# Side-chain swaps in a nanobody against a PepSY domain-containing protein

One threonine stood out at this site on a PepSY domain-containing protein from Bacillaceae. It sat in a helix, where side chains from both the framework and CDR3 of the starting nanobody hydrogen-bonded to it.

Target sequence: MRKNFSILMITFMLLSVIGCEKNNDESIQGIAYASLTRTEQAALSDKHGVVKKVESIPNNATIFNKNYHKDKLYSVTFNGDNPEEKIVIYIDTKTNKKVGMIGGD

Starting nanobody: QWQLVESGGGLVQAGGSLRLSCTASGFKFDIATMAWYRQTAGNEREWVAFISRNGYTNYAKSVKGRFTISRDNAKNTVYLQMNSLKPEDTAVYYCATDYYSDDGYTSTQYWGQGTPVTVSS

Predicted structure:
Amino acid sequence: MRKNFSILMITFMLLSVIGCEKNNDESIQGIAYASLTRTEQAALSDKHGVVKKVESIPNNATIFNKNYHKDKLYSVTFNGDNPEEKIVIYIDTKTNKKVGMIGGD
Amino acid sequence: QWQLVESGGGLVQAGGSLRLSCTASGFKFDIATMAWYRQTAGNEREWVAFISRNGYTNYAKSVKGRFTISRDNAKNTVYLQMNSLKPEDTAVYYCATDYYSDDGYTSTQYWGQGTPVTVSS
Repeated sequence: MRKNFSILMITFMLLSVIGCEKNNDESIQGIAYASLTRTEQAALSDKHGVVKKVESIPNNATIFNKNYHKDKLYSVTFNGDNPEEKIVIYIDTKTNKKVGMIGGD
Repeated sequence: QWQLVESGGGLVQAGGSLRLSCTASGFKFDIATMAWYRQTAGNEREWVAFISRNGYTNYAKSVKGRFTISRDNAKNTVYLQMNSLKPEDTAVYYCATDYYSDDGYTSTQYWGQGTPVTVSS
């Protein structure tokens, strides 16, 4: 939702900007969760992951696409049933594809 | 036609050990993620462990440190070594694999028939 109201409504427009950021993270988390196999999903303690903007895929990850767009790269961290075991999915939001992973395939 | 056949289940005393095997055919085993699940009467199947094509392993909290999953790609076989068995480990154990559909958006699970394990106190 963008500014397209008169100056008299400027106060309400500022509050709506925060909601856009939250909705983007939910979309990225959904793409990441859907990229998991049924078994990988079963290994999670929580189907909601923590989304962060990142600049690169770390060296200890499996990389599915080396030519990912660094300016559109996000990590999504899911907690495993064992607290020491996490699954991390790297999403390129220009293509909406999983490009890297830690903790599975 | 794919097939998964479990074996090695049986009756064992608490504190004992069993080794389960699952032999696969009809798909490319060396690129599959293999898993063990278990089920008690009246409950849904519960994930136990998985092993990726690259050998990465993951375990449910209830079995970590007692169970070990492994694979032998030359024999198309996945194993579950179960040590320090407890009565609550009593279940039917299922071998499973995840396989992505041709469209790449969904996965389908394939299951074996199950092998029963009973741990007596």

All structures and effects on binding here were computed, not measured. Numbering runs sequentially along each chain rather than by an antibody scheme, and residues belong to the nanobody unless marked as the target's.

The threonine was target T39, and its partners were Y37, D98 and Q109. W47 and F50 lay against the same helix, while CDR2 reached target E85 and the target's tail, G103 to D105.

1. The swap S52→T in CDR2 made no clear change in predicted binding. Threonine, which keeps the hydroxyl and adds a methyl group, touched target G104 and D105 just as serine had. Y56 gained a hydrogen bond to target E85 without evident benefit, and serine stayed.

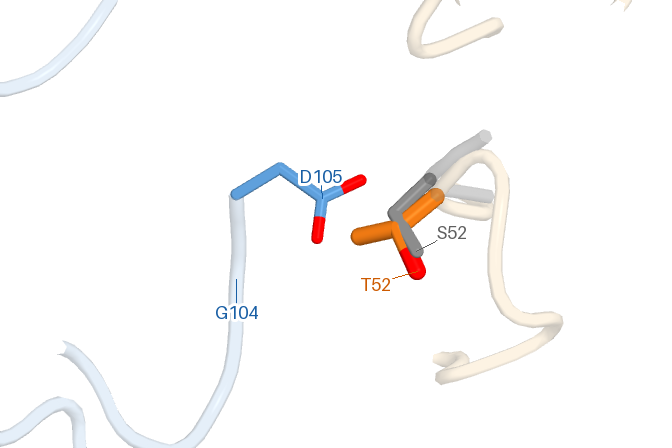
S52→T beside target G104 and D105, with the old side chain gray, the new one orange and target residues blue. Each close-up shows one of several predicted models, with close polar atoms joined by dashes; the text counts only contacts that most of the models share.

2. When D98→E was introduced in CDR3, the prediction was looser binding. Aspartate had hydrogen-bonded to target T37 and T39 and to the backbone of target R38 and T39. Glutamate lost the backbone bonds, and Q109 lost its bond to target T39. The extra methylene probably carried the carboxylate too far, and the swap was dropped.

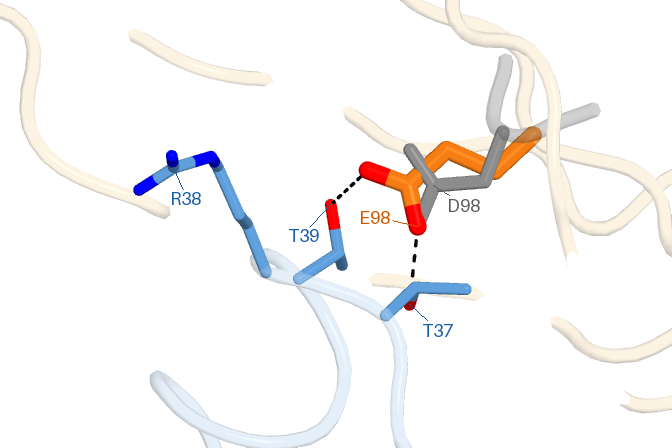
D98→E with target T37, R38 and T39, the old binder laid onto the new pose.

3. For S107→D in CDR3, the model expected binding to hold. Serine had only grazed target T37 and R38. Aspartate bonded to that arginine through its own backbone but formed no salt bridge, so the new charge seemed to go unused. Serine remained.

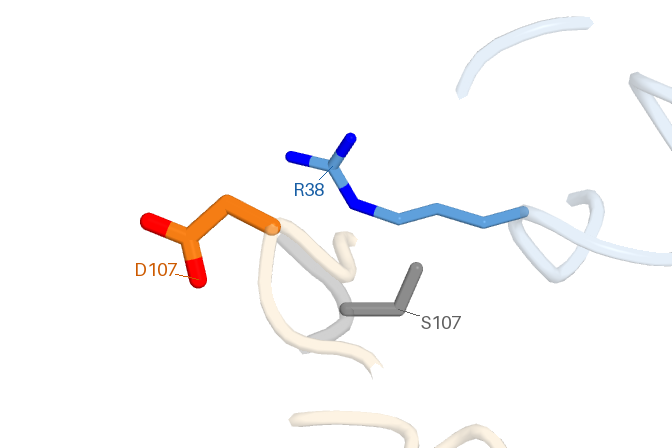
S107→D near target R38, the old binder overlaid on the new pose.

4. The predicted effect of N58→G in CDR2 was a large decrease in binding. Asparagine had rested against target E85, whereas the variant could not be placed reliably and was discarded. Glycine may have both removed a contact surface and loosened the backbone.

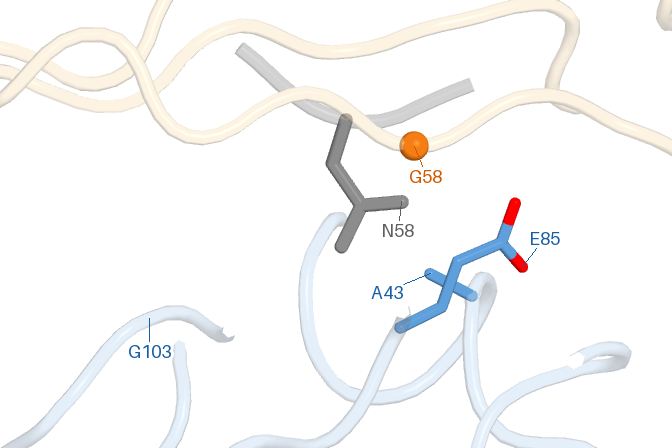
N58→G with target A43, E85 and G103.

5. With D98→G, the prediction was much looser binding. No dependable complex emerged, and aspartate stayed. Glycine has no side chain to accept hydrogen bonds from target T37 to T39, which probably cost the nanobody an anchor at the start of the helix.

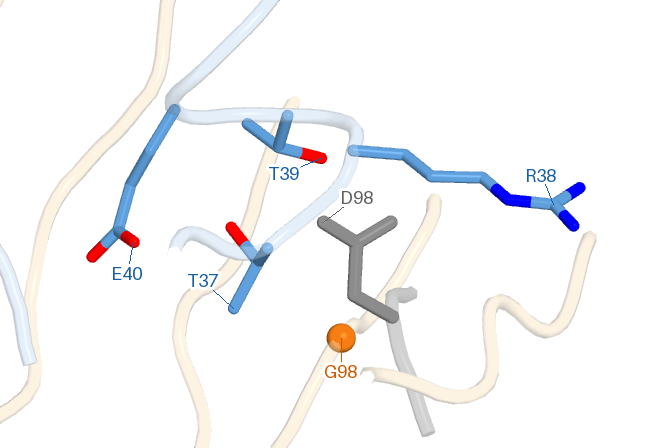
D98→G beside target T37 to E40.

6. For S52→R with N58→H, both in CDR2, the model expected binding to fall. Arginine traded serine's contact with target D105 for a salt bridge to target E40 and a bond to the backbone of target G103. Histidine, like asparagine, lay against target E85. These contacts did not explain the decline, and neither swap was kept.

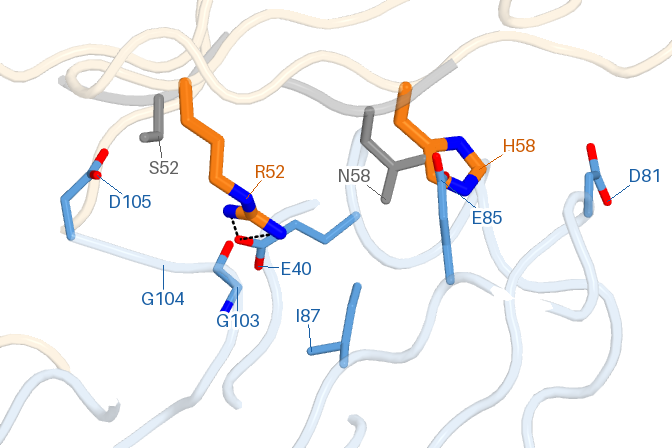
S52→R and N58→H among target residues including E40, E85, G103 and D105.

7. The swap N54→R in CDR2 brought an increase in predicted binding. Asparagine had scarcely reached target T62 and D105, but arginine lay against that aspartate and formed a salt bridge with it. S52 also gained a bond to its backbone. A long, positive side chain appeared to suit the acidic tail, and this became the best design so far.

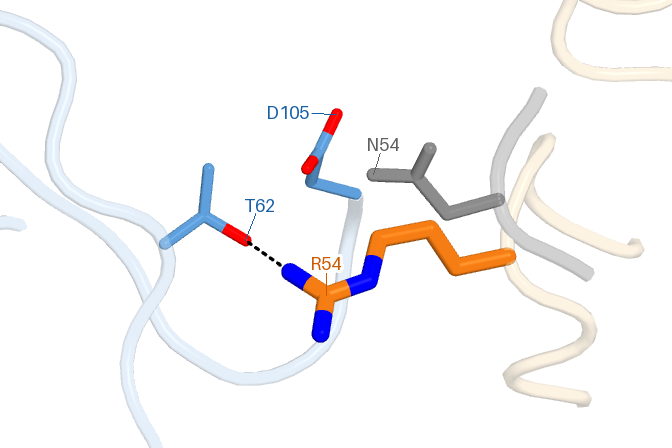
N54→R with target T62 and D105.

8. When F50→L was introduced in CDR2, modelled binding became much looser. Phenylalanine had spanned target T39 and A43, while leucine reached only the threonine. S52, Y56 and K61 also lost contacts, suggesting that the broad ring helped seat its neighbours in a way that hydrophobicity alone could not. Phenylalanine stayed.

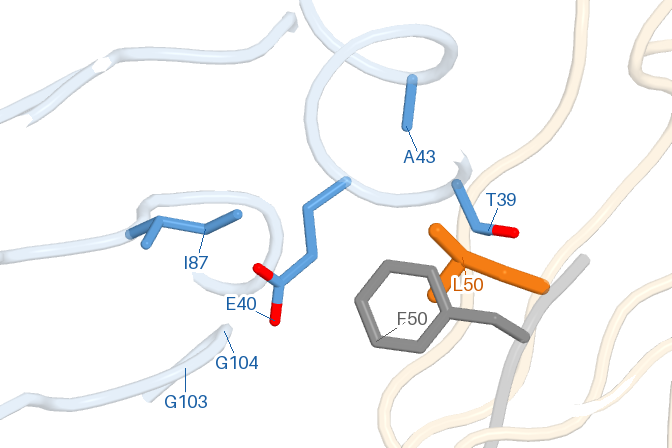
F50→L facing target T39, E40, A43 and I87.

9. For F50→H with Y105→V in CDR3, the model expected binding to fall. The smaller, more polar histidine ring kept target T39 but missed target A43. Valine lost tyrosine's contact with target K97 and its bond to the backbone of target N96. Either loss could have mattered, and the pair was dropped.

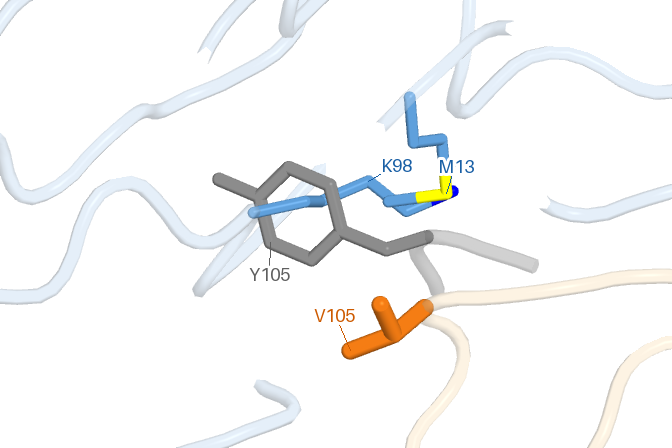
Y105→V with target M13 and K98, the old binder laid onto the new pose.

10. Together, Y56→V in CDR2 and Y99→W in CDR3 increased predicted binding. Tyrosine 56 had touched target G103, whereas valine also met target G104, and R54 gained a backbone-to-backbone bond with target D105. Position 99 made no lasting target contact before or after. A smaller residue may have let the tail settle closer, but an indirect effect of tryptophan could not be excluded. Both swaps entered the best design so far.

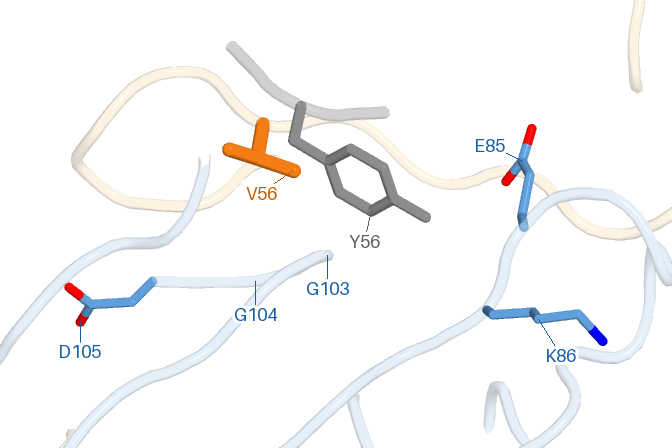
Y56→V near target E85, K86 and G103 to D105.

11. With S52→T and the CDR3 swap Y100→K, the prediction was looser binding. Threonine lacked the bond that serine now made to the backbone of target D105. Lysine gave up tyrosine's hydrogen bond to target E40 and turned toward the backbone of target A34 and L36. The new bonds apparently did not repay the losses, and both swaps were set aside.

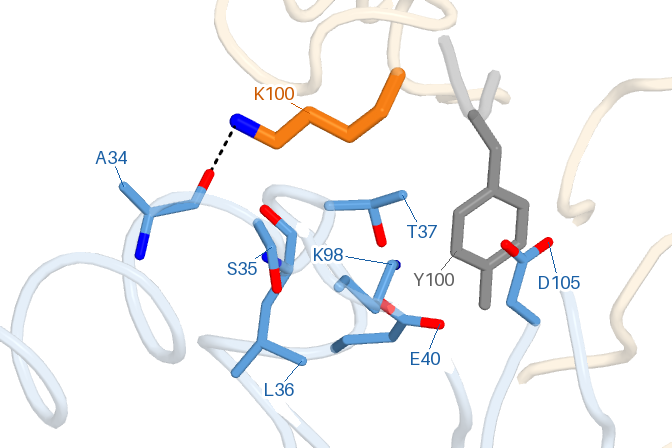
Y100→K with target A34 to T37 and E40.

12. For D98→N with Q109→H, both in CDR3, the model expected binding to fall sharply. Both original residues had hydrogen-bonded to target T39, and Q109 had also leaned on target R38. The variant had no trustworthy placement and was discarded. Losing a negative charge at the positive end of the helix may have hurt, though the two swaps were not separated.

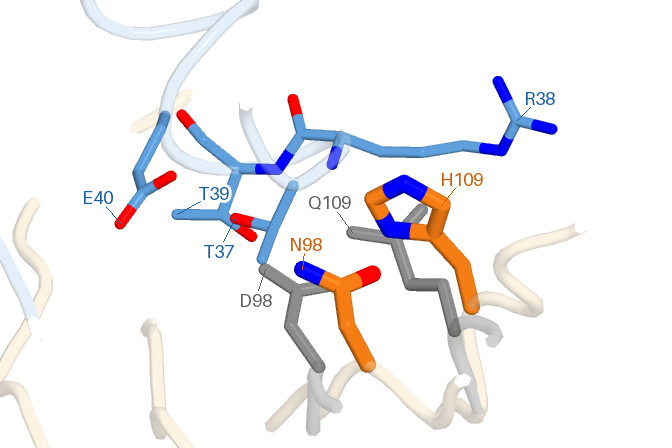
D98→N and Q109→H beside target T37 to E40, the variant laid onto the earlier design's pose.

13. The predicted effect of F50→Q was a large decrease in binding. The ring had covered target T39, E40 and A43, and with glutamine the model settled on no convincing complex. A flexible, polar amide was probably a poor substitute for a flat, nonpolar face. The swap was dropped.

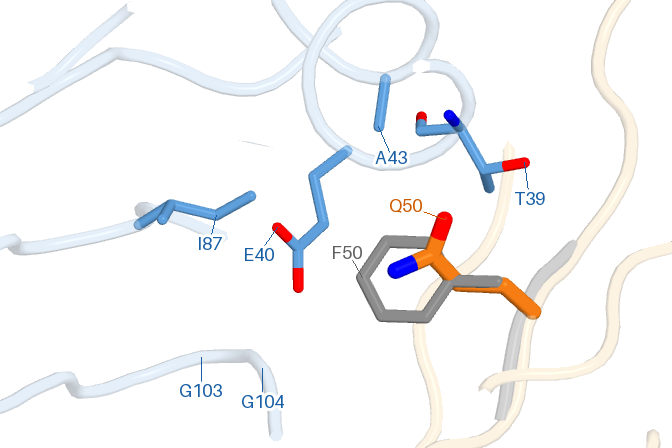
F50→Q with target T39, E40 and A43, the variant overlaid on the earlier design's pose.

14. When N58→F was introduced, the prediction was tighter binding. Asparagine had touched only target E85, but phenylalanine also reached target A43, G80, K86 and I87. The ring seemed to fill a partly nonpolar hollow between helix and strand. Although K64 lost its salt bridge to target E85, this became the best design so far.

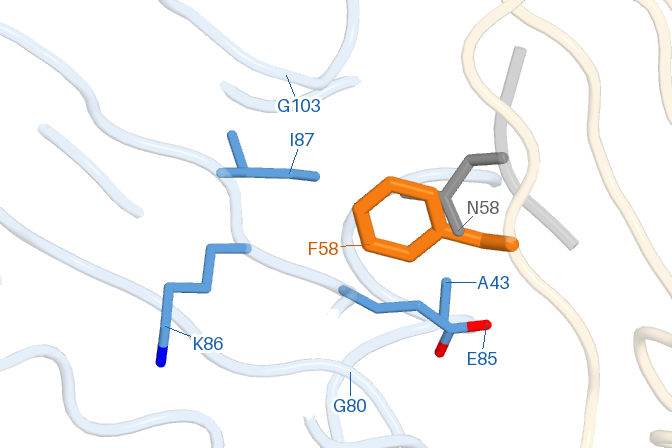
N58→F among target A43, G80, E85, K86 and I87.

15. For A35→V in CDR1 with Y105→D, the model expected binding to fall steeply. Position 35 only brushed target T39 either way. Tyrosine had lain against target K98 and bonded to its backbone, while aspartate held no stable contact despite its complementary charge. R54 and F58 lost contacts too. The missing ring or the added bulk at 35 could have been responsible, and neither swap was kept.

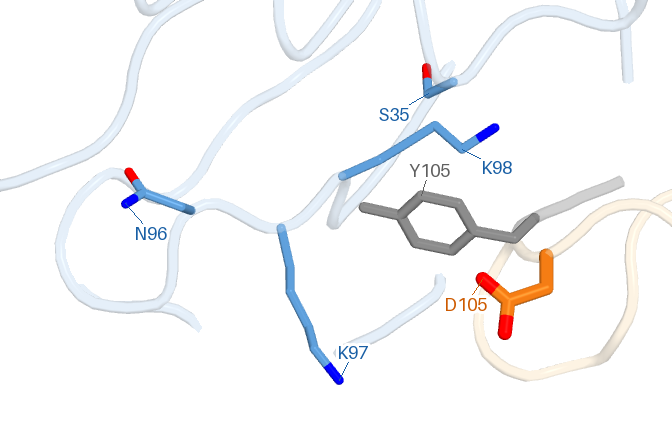
The nanobody's Y105→D near target S35 and N96 to K98.

16. Combining F58→E with D98→N gave a large decrease in predicted binding. The variant could not be positioned with confidence and was discarded. Glutamate replaced a well-surrounded ring with an acid next to target E85, while asparagine removed the charge beside target T37 and T39. Both were plausible causes.

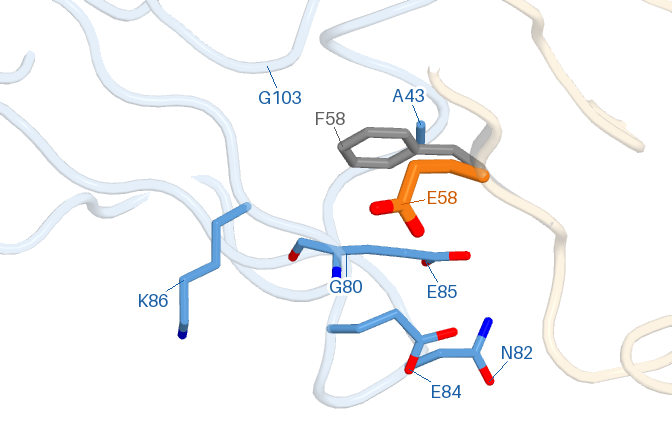
F58→E with target A43, E84 and E85, the variant laid onto the earlier design's pose.

17. With S52→R and the CDR3 swap T106→N, modelled binding became looser. Neither residue at 106 engaged the target consistently. Where serine had touched only target D105, arginine again bridged to target E40, but R53 and R54 lost their bonds to target T62. Its bulk may have disturbed those neighbours, although it was never tried alone. The pair was dropped.

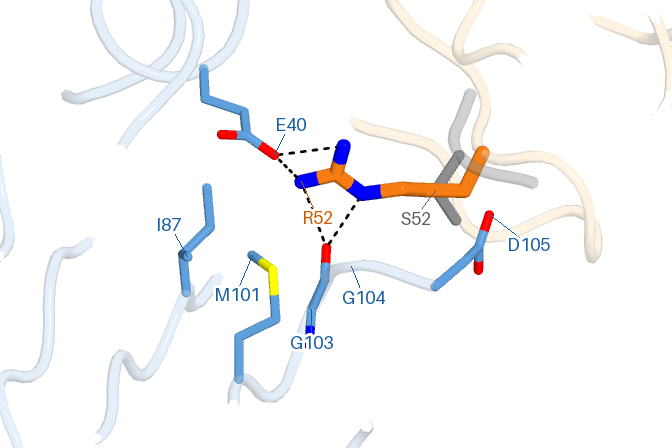
S52→R with target E40 and G103 to D105.

18. For R53→S in CDR2 with Y100→R, the model expected binding to hold. Serine bonded to target D105 but lost target T62. Arginine exchanged tyrosine's contacts with target T37, E40 and M101 for a bond to the backbone of target S35, close to the like charge of target K98. Gains and losses seemed to cancel, and neither swap was carried forward.

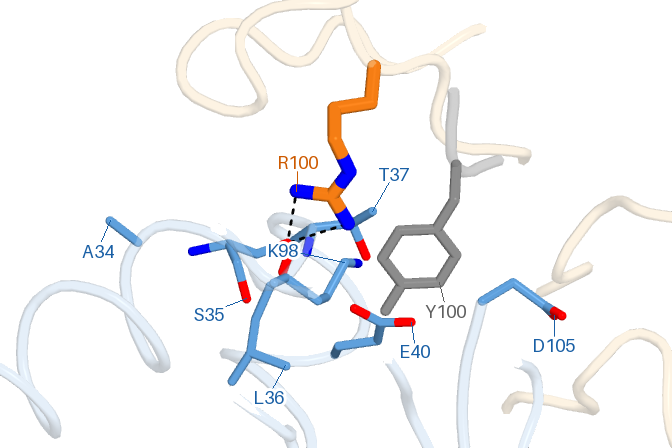
Y100→R with target S35, E40 and K98, the old binder overlaid on the new pose.

The best design overall came from step 14 and carried N54→R, Y56→V, N58→F and Y99→W. It was predicted to bind far better than the starting nanobody, with a confidently modelled interface.

Final nanobody: QWQLVESGGGLVQAGGSLRLSCTASGFKFDIATMAWYRQTAGNEREWVAFISRRGVTFYAKSVKGRFTISRDNAKNTVYLQMNSLKPEDTAVYYCATDWYSDDGYTSTQYWGQGTPVTVSS

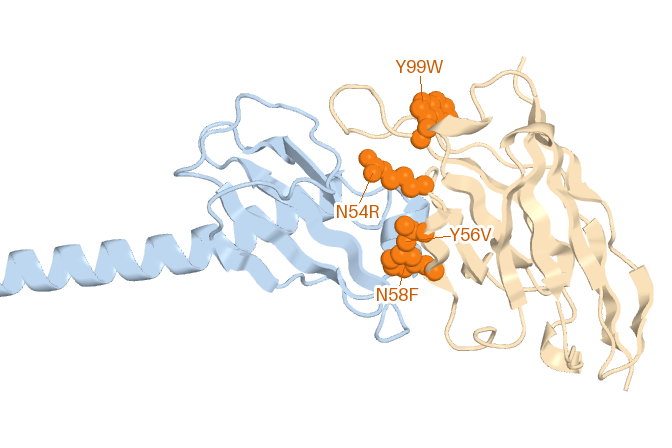
The whole final complex, with the target pale blue, the nanobody pale orange and the side chains that differ from the start as orange spheres.

At the target's helix, the predictions favored a short acid at 98 and phenylalanine at 50, with Y37 and Q109 adding hydrogen bonds to target T39. They favored a second phenylalanine at 58, between target A43 and I87, and arginine at 54 against target D105. V56 and W99 were supported only as a pair, while tyrosines at 100 and 105 remained against target E40 and K98, respectively.

The predictions argued against lengthening or removing the side chain at 98, smaller or more polar residues at 50, and glycine at 58. Less directly, paired swaps cautioned against arginine at 52, an acid at 58, asparagine at 98 and losing the ring at 105. New salt bridges and hydrogen bonds were not enough to improve predicted binding in several variants that gave up established contacts.